User: The target is the bacterial [ribosomal protein bS18]-alanine N-acetyltransferase.

Target sequence: MNEISIREMRPQDLYQVLYIEKRSFPTPWTRMMFLYELHSPISFAYVATEEKEIWGYIVYRLVAQEVHIMNLAVHPERRRCGIGTALLEFCFEQSLRRGAVLFLLEVRESNEAAINLYRKMGFTPSAIRRNYYRDRGEDAIVMKLLWGDRIYGG

Starting binder: DDDDDDDDDDEFLSDLTEEELAQIMRQAGEVLLAETGPYRLRLTDHFAKDGAVYIDFLTIDYEDNHERYRVRARRDGDDFDFDVERID

In silico complex, binder last:
């Protein structure tokens, strides 16, 4: 069984990251948008790898006790293999060690797979941002996870 | 020694490396936060025009209201001059 490793994203990873990004989102991040986060002292970026292949990534920010998950994607050929769950659990583990208590994100209203993953991980809808995704005027669902509530508050 | 073959075909502004451009974009975010307050920022677009770099941000306040801003970075000697404009 090949093992999935999670390590820091590096600029040389971006060729494979952008391949996934362009196949995951209607308005994908550009190379410069990833580099922007890589140069930010409040941002954290990780890749999930098997040998030299990148199968997923997460980019998040931590300010005070709040984590904002900015981008999460899994390679189309390895979806439903637990990589998204692994990346999120890694984000939780690292952020809790740094004092995080609240996790939040925006997700397209139409992105049922991502919403289902986030609900499974304990996120719940908290707000709607109208016309947040400007390409077609699609709303974003804001989802939040207060860490103490994850255990049994469902 | 190379003046055309790197990744400058798509989004390169004159003499800037990608790392320098990323730092300018980060500075633009800092300028915006200093002018508008402690909001969450999300970079939404970037482009070059007429010798300047433009960086678009979405600000999100604590009540989940959002506004859109454009920061123009224009070369001024050895540094950059930043201007902020609300665009939505």
């Amino acid at each position: 069984m090949n093992e999935i490793s999670i390590r820091e994203m590096r600029p040389q990873d971006l060729y494979q990251v952008l391949y996934i990004e362009k196949r995951s989102f209607p308005t994908p991040w550009t190379r410069m948008m990833f580099l922007y986060e890589l140069h930010s002292p409040i941002s954290f970026a990780y890749v999930a790898t098997e040998e030299k292949e990148i199968w997923g990534y997460i980019v998040y920010r931590l300010v005070a006790q709040e984590v904002h998950i900015m981008n999460l994607a899994v390679h189309p050929e390895r979806r439903r293999c637990g990589i998204g769950t692994a990346l999120l659990e890694f984000c939780f583990e690292q952020s809790l060690r740094r004092g995080a208590v609240l996790f939040l994100l925006e997700v397209r209203e139409s992105n049922e797979a991502a919403i289902n993953l986030y609900r499974k991980m304990g996120f719940t809808p908290s707000a709607i941002r109208r016309n947040y995704y400007r390409d077609r005027g699609e709303d974003a669902i804001v989802m939040k996870l207060l860490w103490g509530d994850r255990i049994y508050g469902g | 020694d190379d003046d055309d073959d790197d990744d400058d075909d798509d989004e390169f502004l004159s003499d800037l490396t990608e790392e320098e451009l990323a730092q300018i974009m980060r500075q633009a975010g800092e300028v915006l936060l200093a002018e508008t307050g402690p909001y969450r920022l999300r970079l939404t677009d970037h482009f070059a025009k007429d010798g300047a770099v433009y960086i678009d941000f979405l600000t999100i306040d604590y009540e989940d209201n959002h506004e859109r801003y454009r920061v123009r970075a224009r070369r001024d000697g050895d540094d950059f001059d930043f201007d902020v404009e609300r665009i939505d």

Expert: Every structure and effect described here comes from computed predictions of the interface, not from measurement.

User: The first round is L41D/L43V, in the binder's first strand. L41 hydrogen-bonds through its backbone to target R61, and L43 rests on target M33 and Y36. What happens?

Expert: This is a poorer predicted binder, so the start remains the parent sequence. D41 adds bonds to target R61 and Y36, and V43 keeps the leucine's partners, but the binder's second helix loses contact with target L35, which may outweigh the gains.

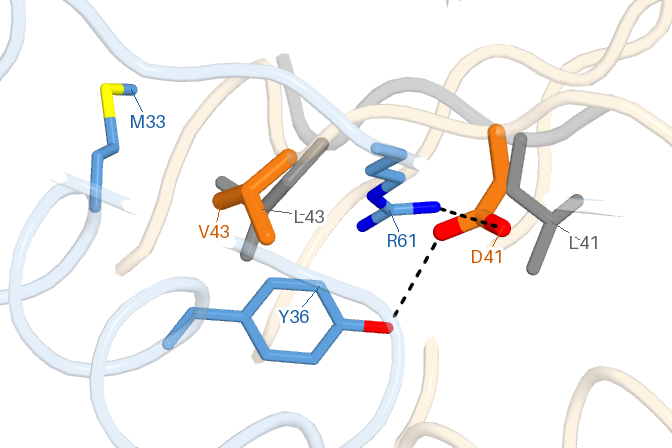
L41D/L43V beside target M33, Y36 and R61, with old side chains gray, new ones orange and target residues blue. Dashes in these pictures mark polar contacts in a single prediction; some don't hold up in repeat predictions, and the text doesn't count them.

User: What about E18D/M25A/D88E? In that helix, E18 pairs with target R31 and touches M32 and L35, while M25 lies on target M32 and Y36. D88, at the chain's end, grazes target R134.

Expert: These swaps are expected to help, and they enter the parent sequence. D18 keeps the salt bridge, A25 keeps the methionine's partners, and the longer E88 pairs with target R134. Binder E19 also reaches target R31 and L35. The added charge pairs may contribute, though no swap is isolated.

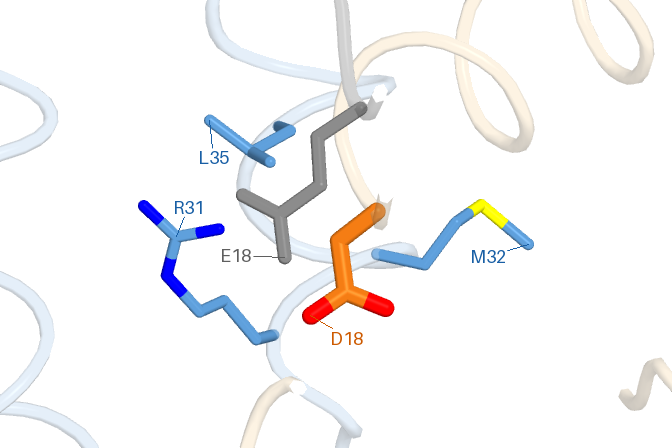
E18D with target R31, M32 and L35.

User: Next is D3E/L21A/A25F. D3 is in a loop with no stable target contact, L21 touches target M32, and A25 touches target M32 and Y36.

Expert: The combination is predicted to hurt. E3 stays unengaged and A21 and F25 keep the same partners, but binder E19 loses its salt bridge to target R31. Redistributing bulk may shift the helix.

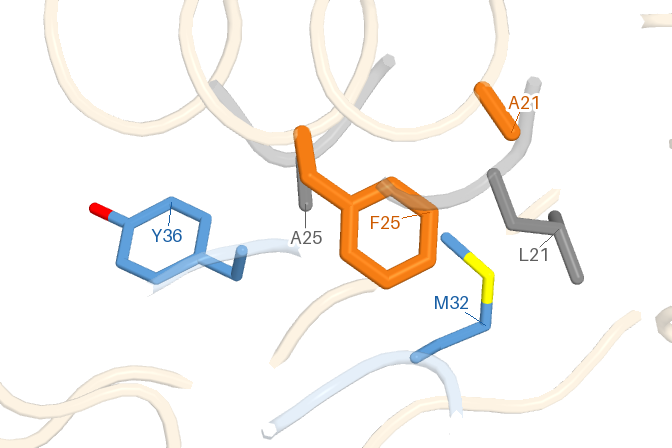
A25F and L21A near target M32 and Y36.

User: And E19D/R68M? E19 contacts target R31 and L35. R68, in the third strand, hydrogen-bonds to the backbone of target Y132 and lies against R134 despite their like charges.

Expert: The result is a much poorer predicted binder. D19 only brushes target H39, and M68 hardly reaches target R134. Aspartate is shorter and methionine cannot donate that hydrogen bond, so either loss could matter.

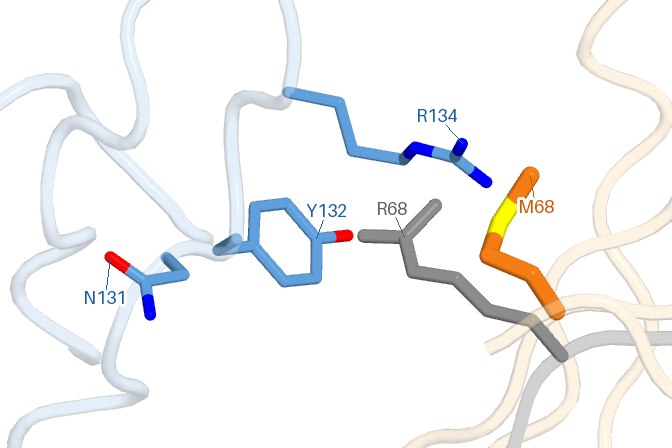
R68M alongside target N131, Y132 and R134.

User: How does R26V/H66Q fare? R26, on the helix, only skims target Y36 and H39, and H66, in the third strand, rests on target R129.

Expert: It is a better predicted binder and becomes the parent sequence. V26 settles against target Y36, H39 and S40, and binder E19 and A22 also meet H39, while Q66 makes only glancing contacts. A compact nonpolar group plausibly suits those rings better than a long, charged one.

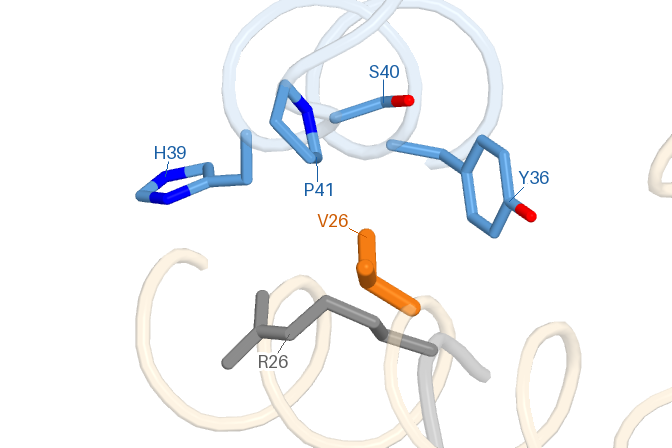
R26V among target Y36, H39, S40 and P41.

User: Consider D18G/L21F/Q66E. D18 pairs with target R31 and touches L35, L21 sits on target M32, and Q66 grazes target R129, R130 and Y132.

Expert: This is expected to hurt badly. E66 gains a salt bridge to target R129 and F21 stays on M32, but G18 gives up the pairing with target R31. Glycine also tends to destabilize helices, which may add to the cost.

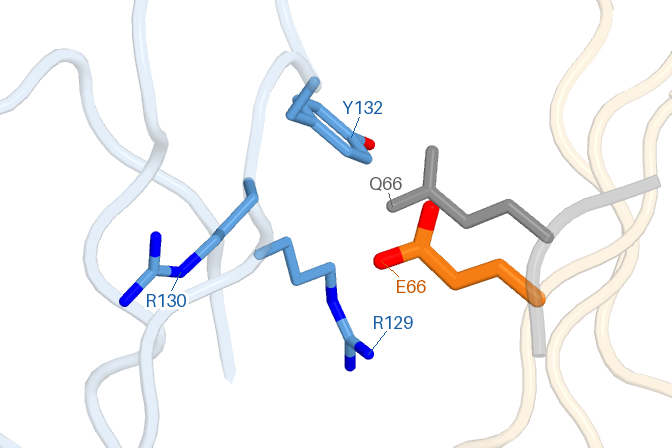
Q66E near target R129, R130 and Y132.

User: What does A25L/I60A do? A25 now touches target Y36, and I60, in the second strand, leans on target R129.

Expert: It gives a poorer predicted binder. L25 reaches target M32 as well as Y36, but A60 has no lasting contact. Losing nonpolar cover for the target arginine's long stem is one possible cause.

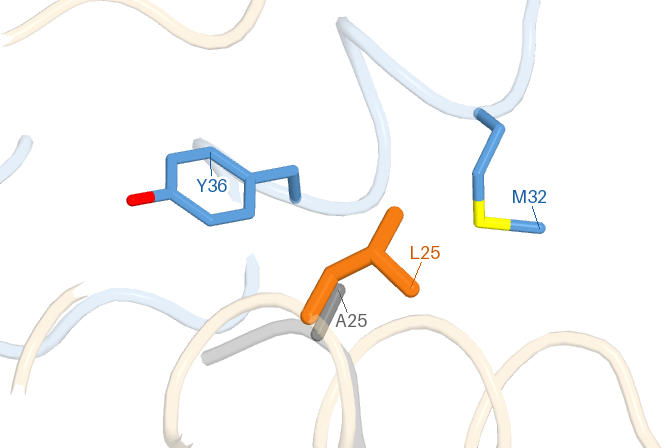
A25L beside target M32 and Y36.

User: Then D18G/V26S? D18 holds target R31 and L35, and V26 nestles against target Y36, H39 and S40.

Expert: The pair is predicted to hurt greatly. G18 loses the salt bridge, S26 scarcely meets target Y36, and binder E19, A22 and Q23 all leave target H39. The helix seems to lose its grip at both sites.

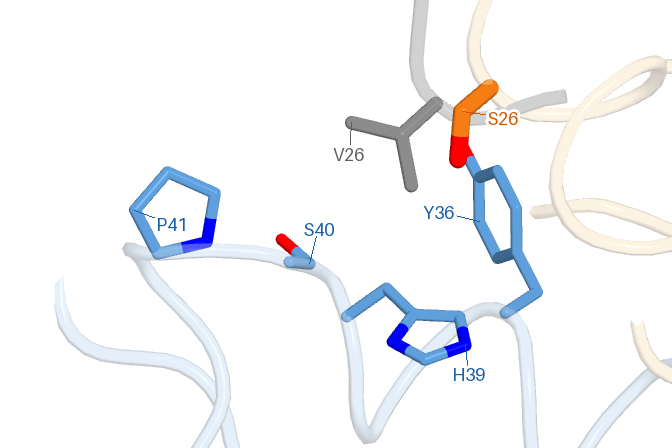
V26S with target Y36, H39, S40 and P41.

User: How about V26I/R40N? V26 contacts target Y36, H39 and S40. R40, in the first strand, touches target L104 and sits near the like-charged R129.

Expert: This one is a poorer predicted binder. I26 retains the valine's partners, while N40 only skims target R61 and H68. The arginine's reach may be worth more than the repulsion costs, though isoleucine's extra bulk could also be responsible.

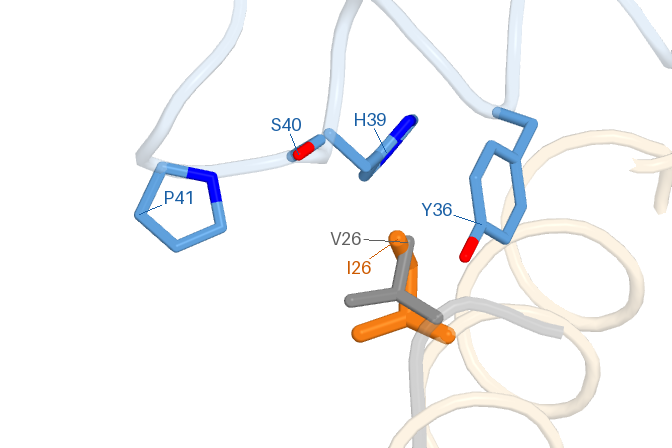
V26I against target Y36, H39, S40 and P41.

User: And L21E/H46R/R68M? L21 and the first strand's H46 both touch target M32, and R68 lies along target R134.

Expert: Together they are expected to hurt severely. E21 and R46 still touch target M32, but M68 has no stable contact. Placing charged groups around a greasy methionine may compound the loss of R68.

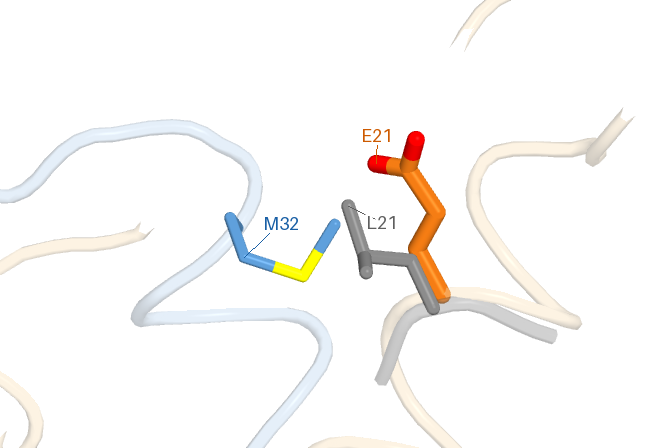
L21E next to target M32.

User: What comes of E19Y/L58V? E19 touches target H39, and L58, in the second strand, rests on target Y132.

Expert: A far poorer predicted binder results. Y19 stays on target H39, but V58 loses Y132, and binder I60 and R68 part from target R129 and R134. The shorter valine may loosen the sheet's hold on this stretch of the target.

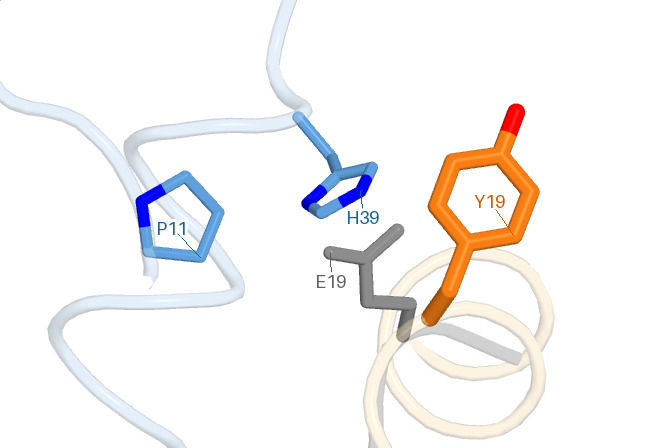
E19Y near target P11 and H39.

User: What of F57M/L58I? These strand neighbors lie on target Y36 and Y132, respectively.

Expert: They are expected to hurt considerably. Neither M57 nor I58 keeps a stable contact. Methionine lacks the flat ring and isoleucine branches closer to the backbone, so similar greasiness apparently cannot make up for a different shape.

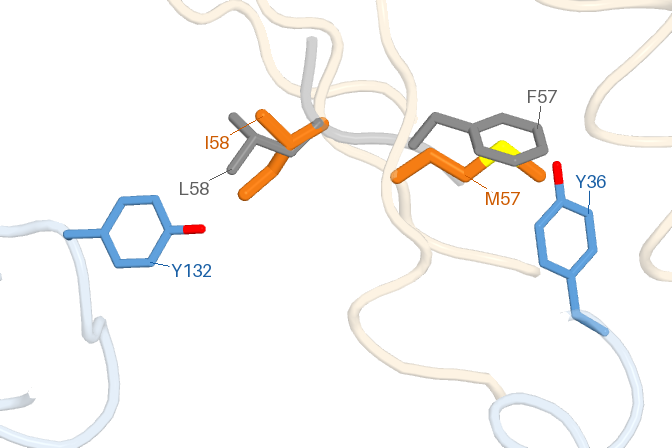
F57M/L58I with target Y36 and Y132.

User: Next comes E19D/A25S, where E19 meets target H39 and A25 meets target Y36.

Expert: That makes a poorer predicted binder. S25 touches target M32 and Y36, but D19 falls out of contact and binder Q23 also leaves target H39. Both new residues favor helices less than the old ones, which could contribute.

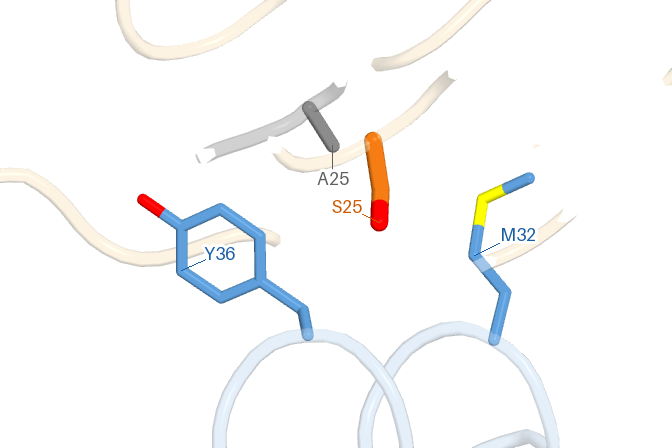
A25S beside target M32 and Y36.

User: And A25V/F57Y/R68M? A25 and F57 both contact target Y36, and R68 contacts target R134.

Expert: This set is predicted to hurt a great deal. V25 touches target M32 and Y36, but Y57 and M68 only graze their old partners. R68M recurs in large predicted losses, making it a suspect, although it never appears alone.

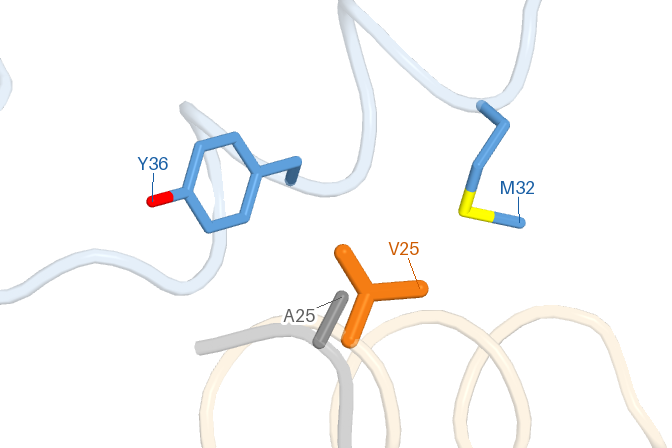
A25V with target M32 and Y36.

User: What about A25V/R68K, again starting from contacts with target Y36 and R134?

Expert: It too is a much poorer predicted binder. V25 stays on target Y36, but K68 finds no stable partner, and binder L58 and I60 lose target Y132 and R129. Positive charge alone seems insufficient: arginine's flat end may stack on target R134 as lysine cannot. The valine may share the blame.

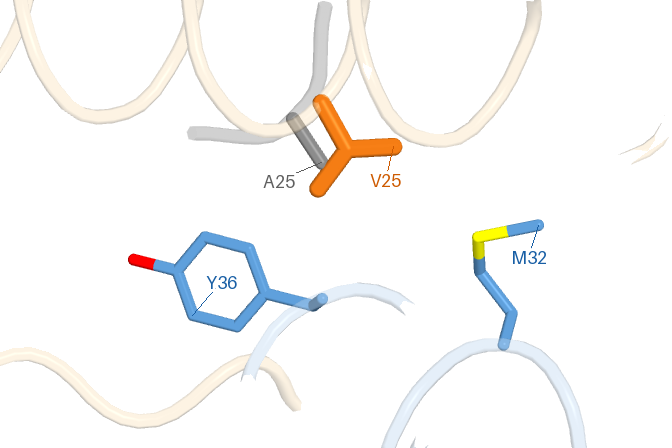
A25V near target M32 and Y36.

User: How does D18W/V26S turn out? D18 contacts target R31 and L35, and V26 contacts target Y36, H39 and S40.

Expert: The swaps are expected to hurt sharply. W18 spreads across target R31, M32 and L35 but cannot form the salt bridge, and S26 only brushes target Y36. Added bulk does not seem to repay those losses.

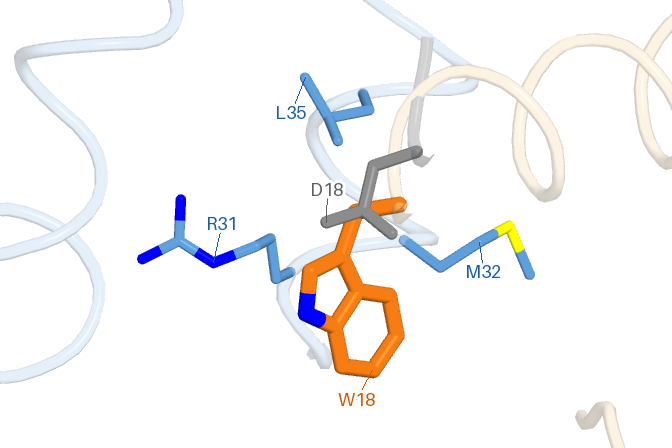
D18W against target R31, M32 and L35.

User: And V26S/E88W? V26 has those same partners, and E88 pairs with target R134.

Expert: This is a poorer predicted binder. W88 lies on target R134 without a charge pair, and S26 again loses H39 and S40 on the target. The drop is smaller than when V26S accompanies a swap of D18, hinting that the aspartate matters more than E88.

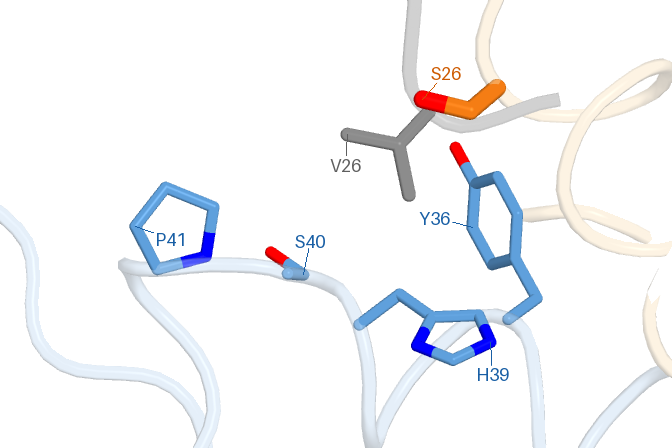
V26S beside target Y36, H39, S40 and P41.

User: What happens with R42D/L58D? R42, in the first strand, rests on target M70 and Y132, and L58 also touches Y132.

Expert: The pair is expected to help and joins the parent sequence. D42 forms a salt bridge with target R61, and D58 with target R134. Binder R40 now lies on target M70, and binder Y39 hydrogen-bonds to target E66. Acids probably suit this arginine-rich surface: D58 trades the Y132 contact for a charge pair, whereas valine and isoleucine there gain no partner. The credit cannot be divided between the swaps.

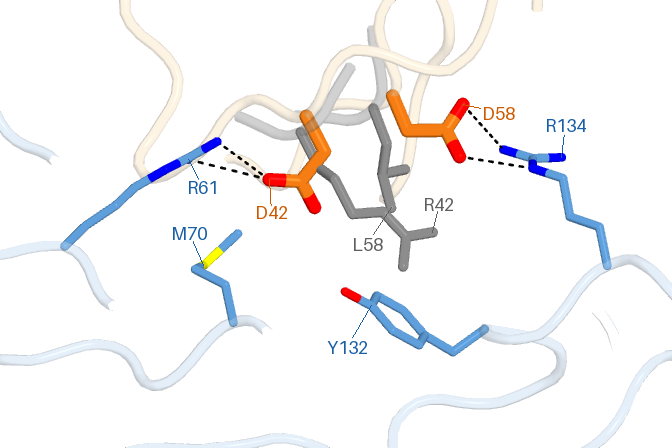
R42D/L58D among target R61, M70, Y132 and R134.

User: Which design is best overall, and what does this target want?

Expert: The best carries E18D/M25A/R26V/R42D/L58D/H66Q/D88E. It is a far better predicted binder than the start, with a confidently modelled interface.

Final binder: DDDDDDDDDDEFLSDLTDEELAQIAVQAGEVLLAETGPYRLDLTDHFAKDGAVYIDFDTIDYEDNQERYRVRARRDGDDFDFDVERIE

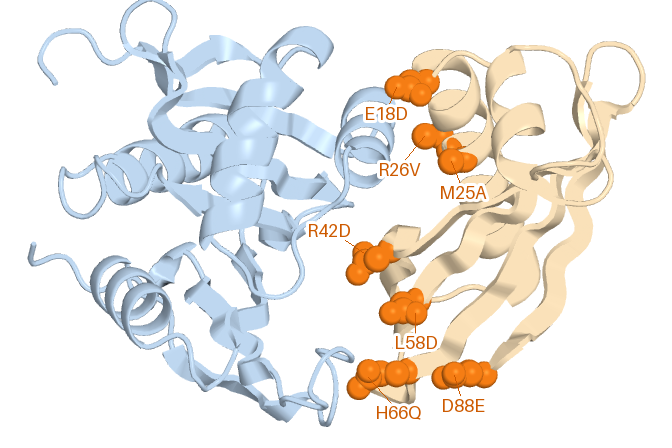
The whole final complex, with the target pale blue, the binder pale orange and side chains that differ from the start as orange spheres.

Since the swaps always come in groups, preferences at single positions are inferences. Against the target's helical face, the predictions favor a binder acid at 18 for target R31, leucine at 21 for target M32, a small alanine at 25, and a compact valine at 26 for target Y36, H39 and S40. Binder E19, A22 and Q23 line target H39, while binder L43 and F57 cover target Y36.

Along the binder's strands, they favor acids facing target arginines: D42 for R61, D64 for R129, and D58 and E88 for R134. They also favor keeping binder I60 against target R129, binder R40 paired with target E106, and binder R68 against target R134.

The predictions disfavor designs with glycine or tryptophan at 18, serine at 26, valine or isoleucine at 58, or replacements for F57 or R68. An extra salt bridge is no guarantee, as the designs with binder D41 and E66 suggest. What they favor is well-placed acids added while the snug nonpolar contacts of the helix stay intact.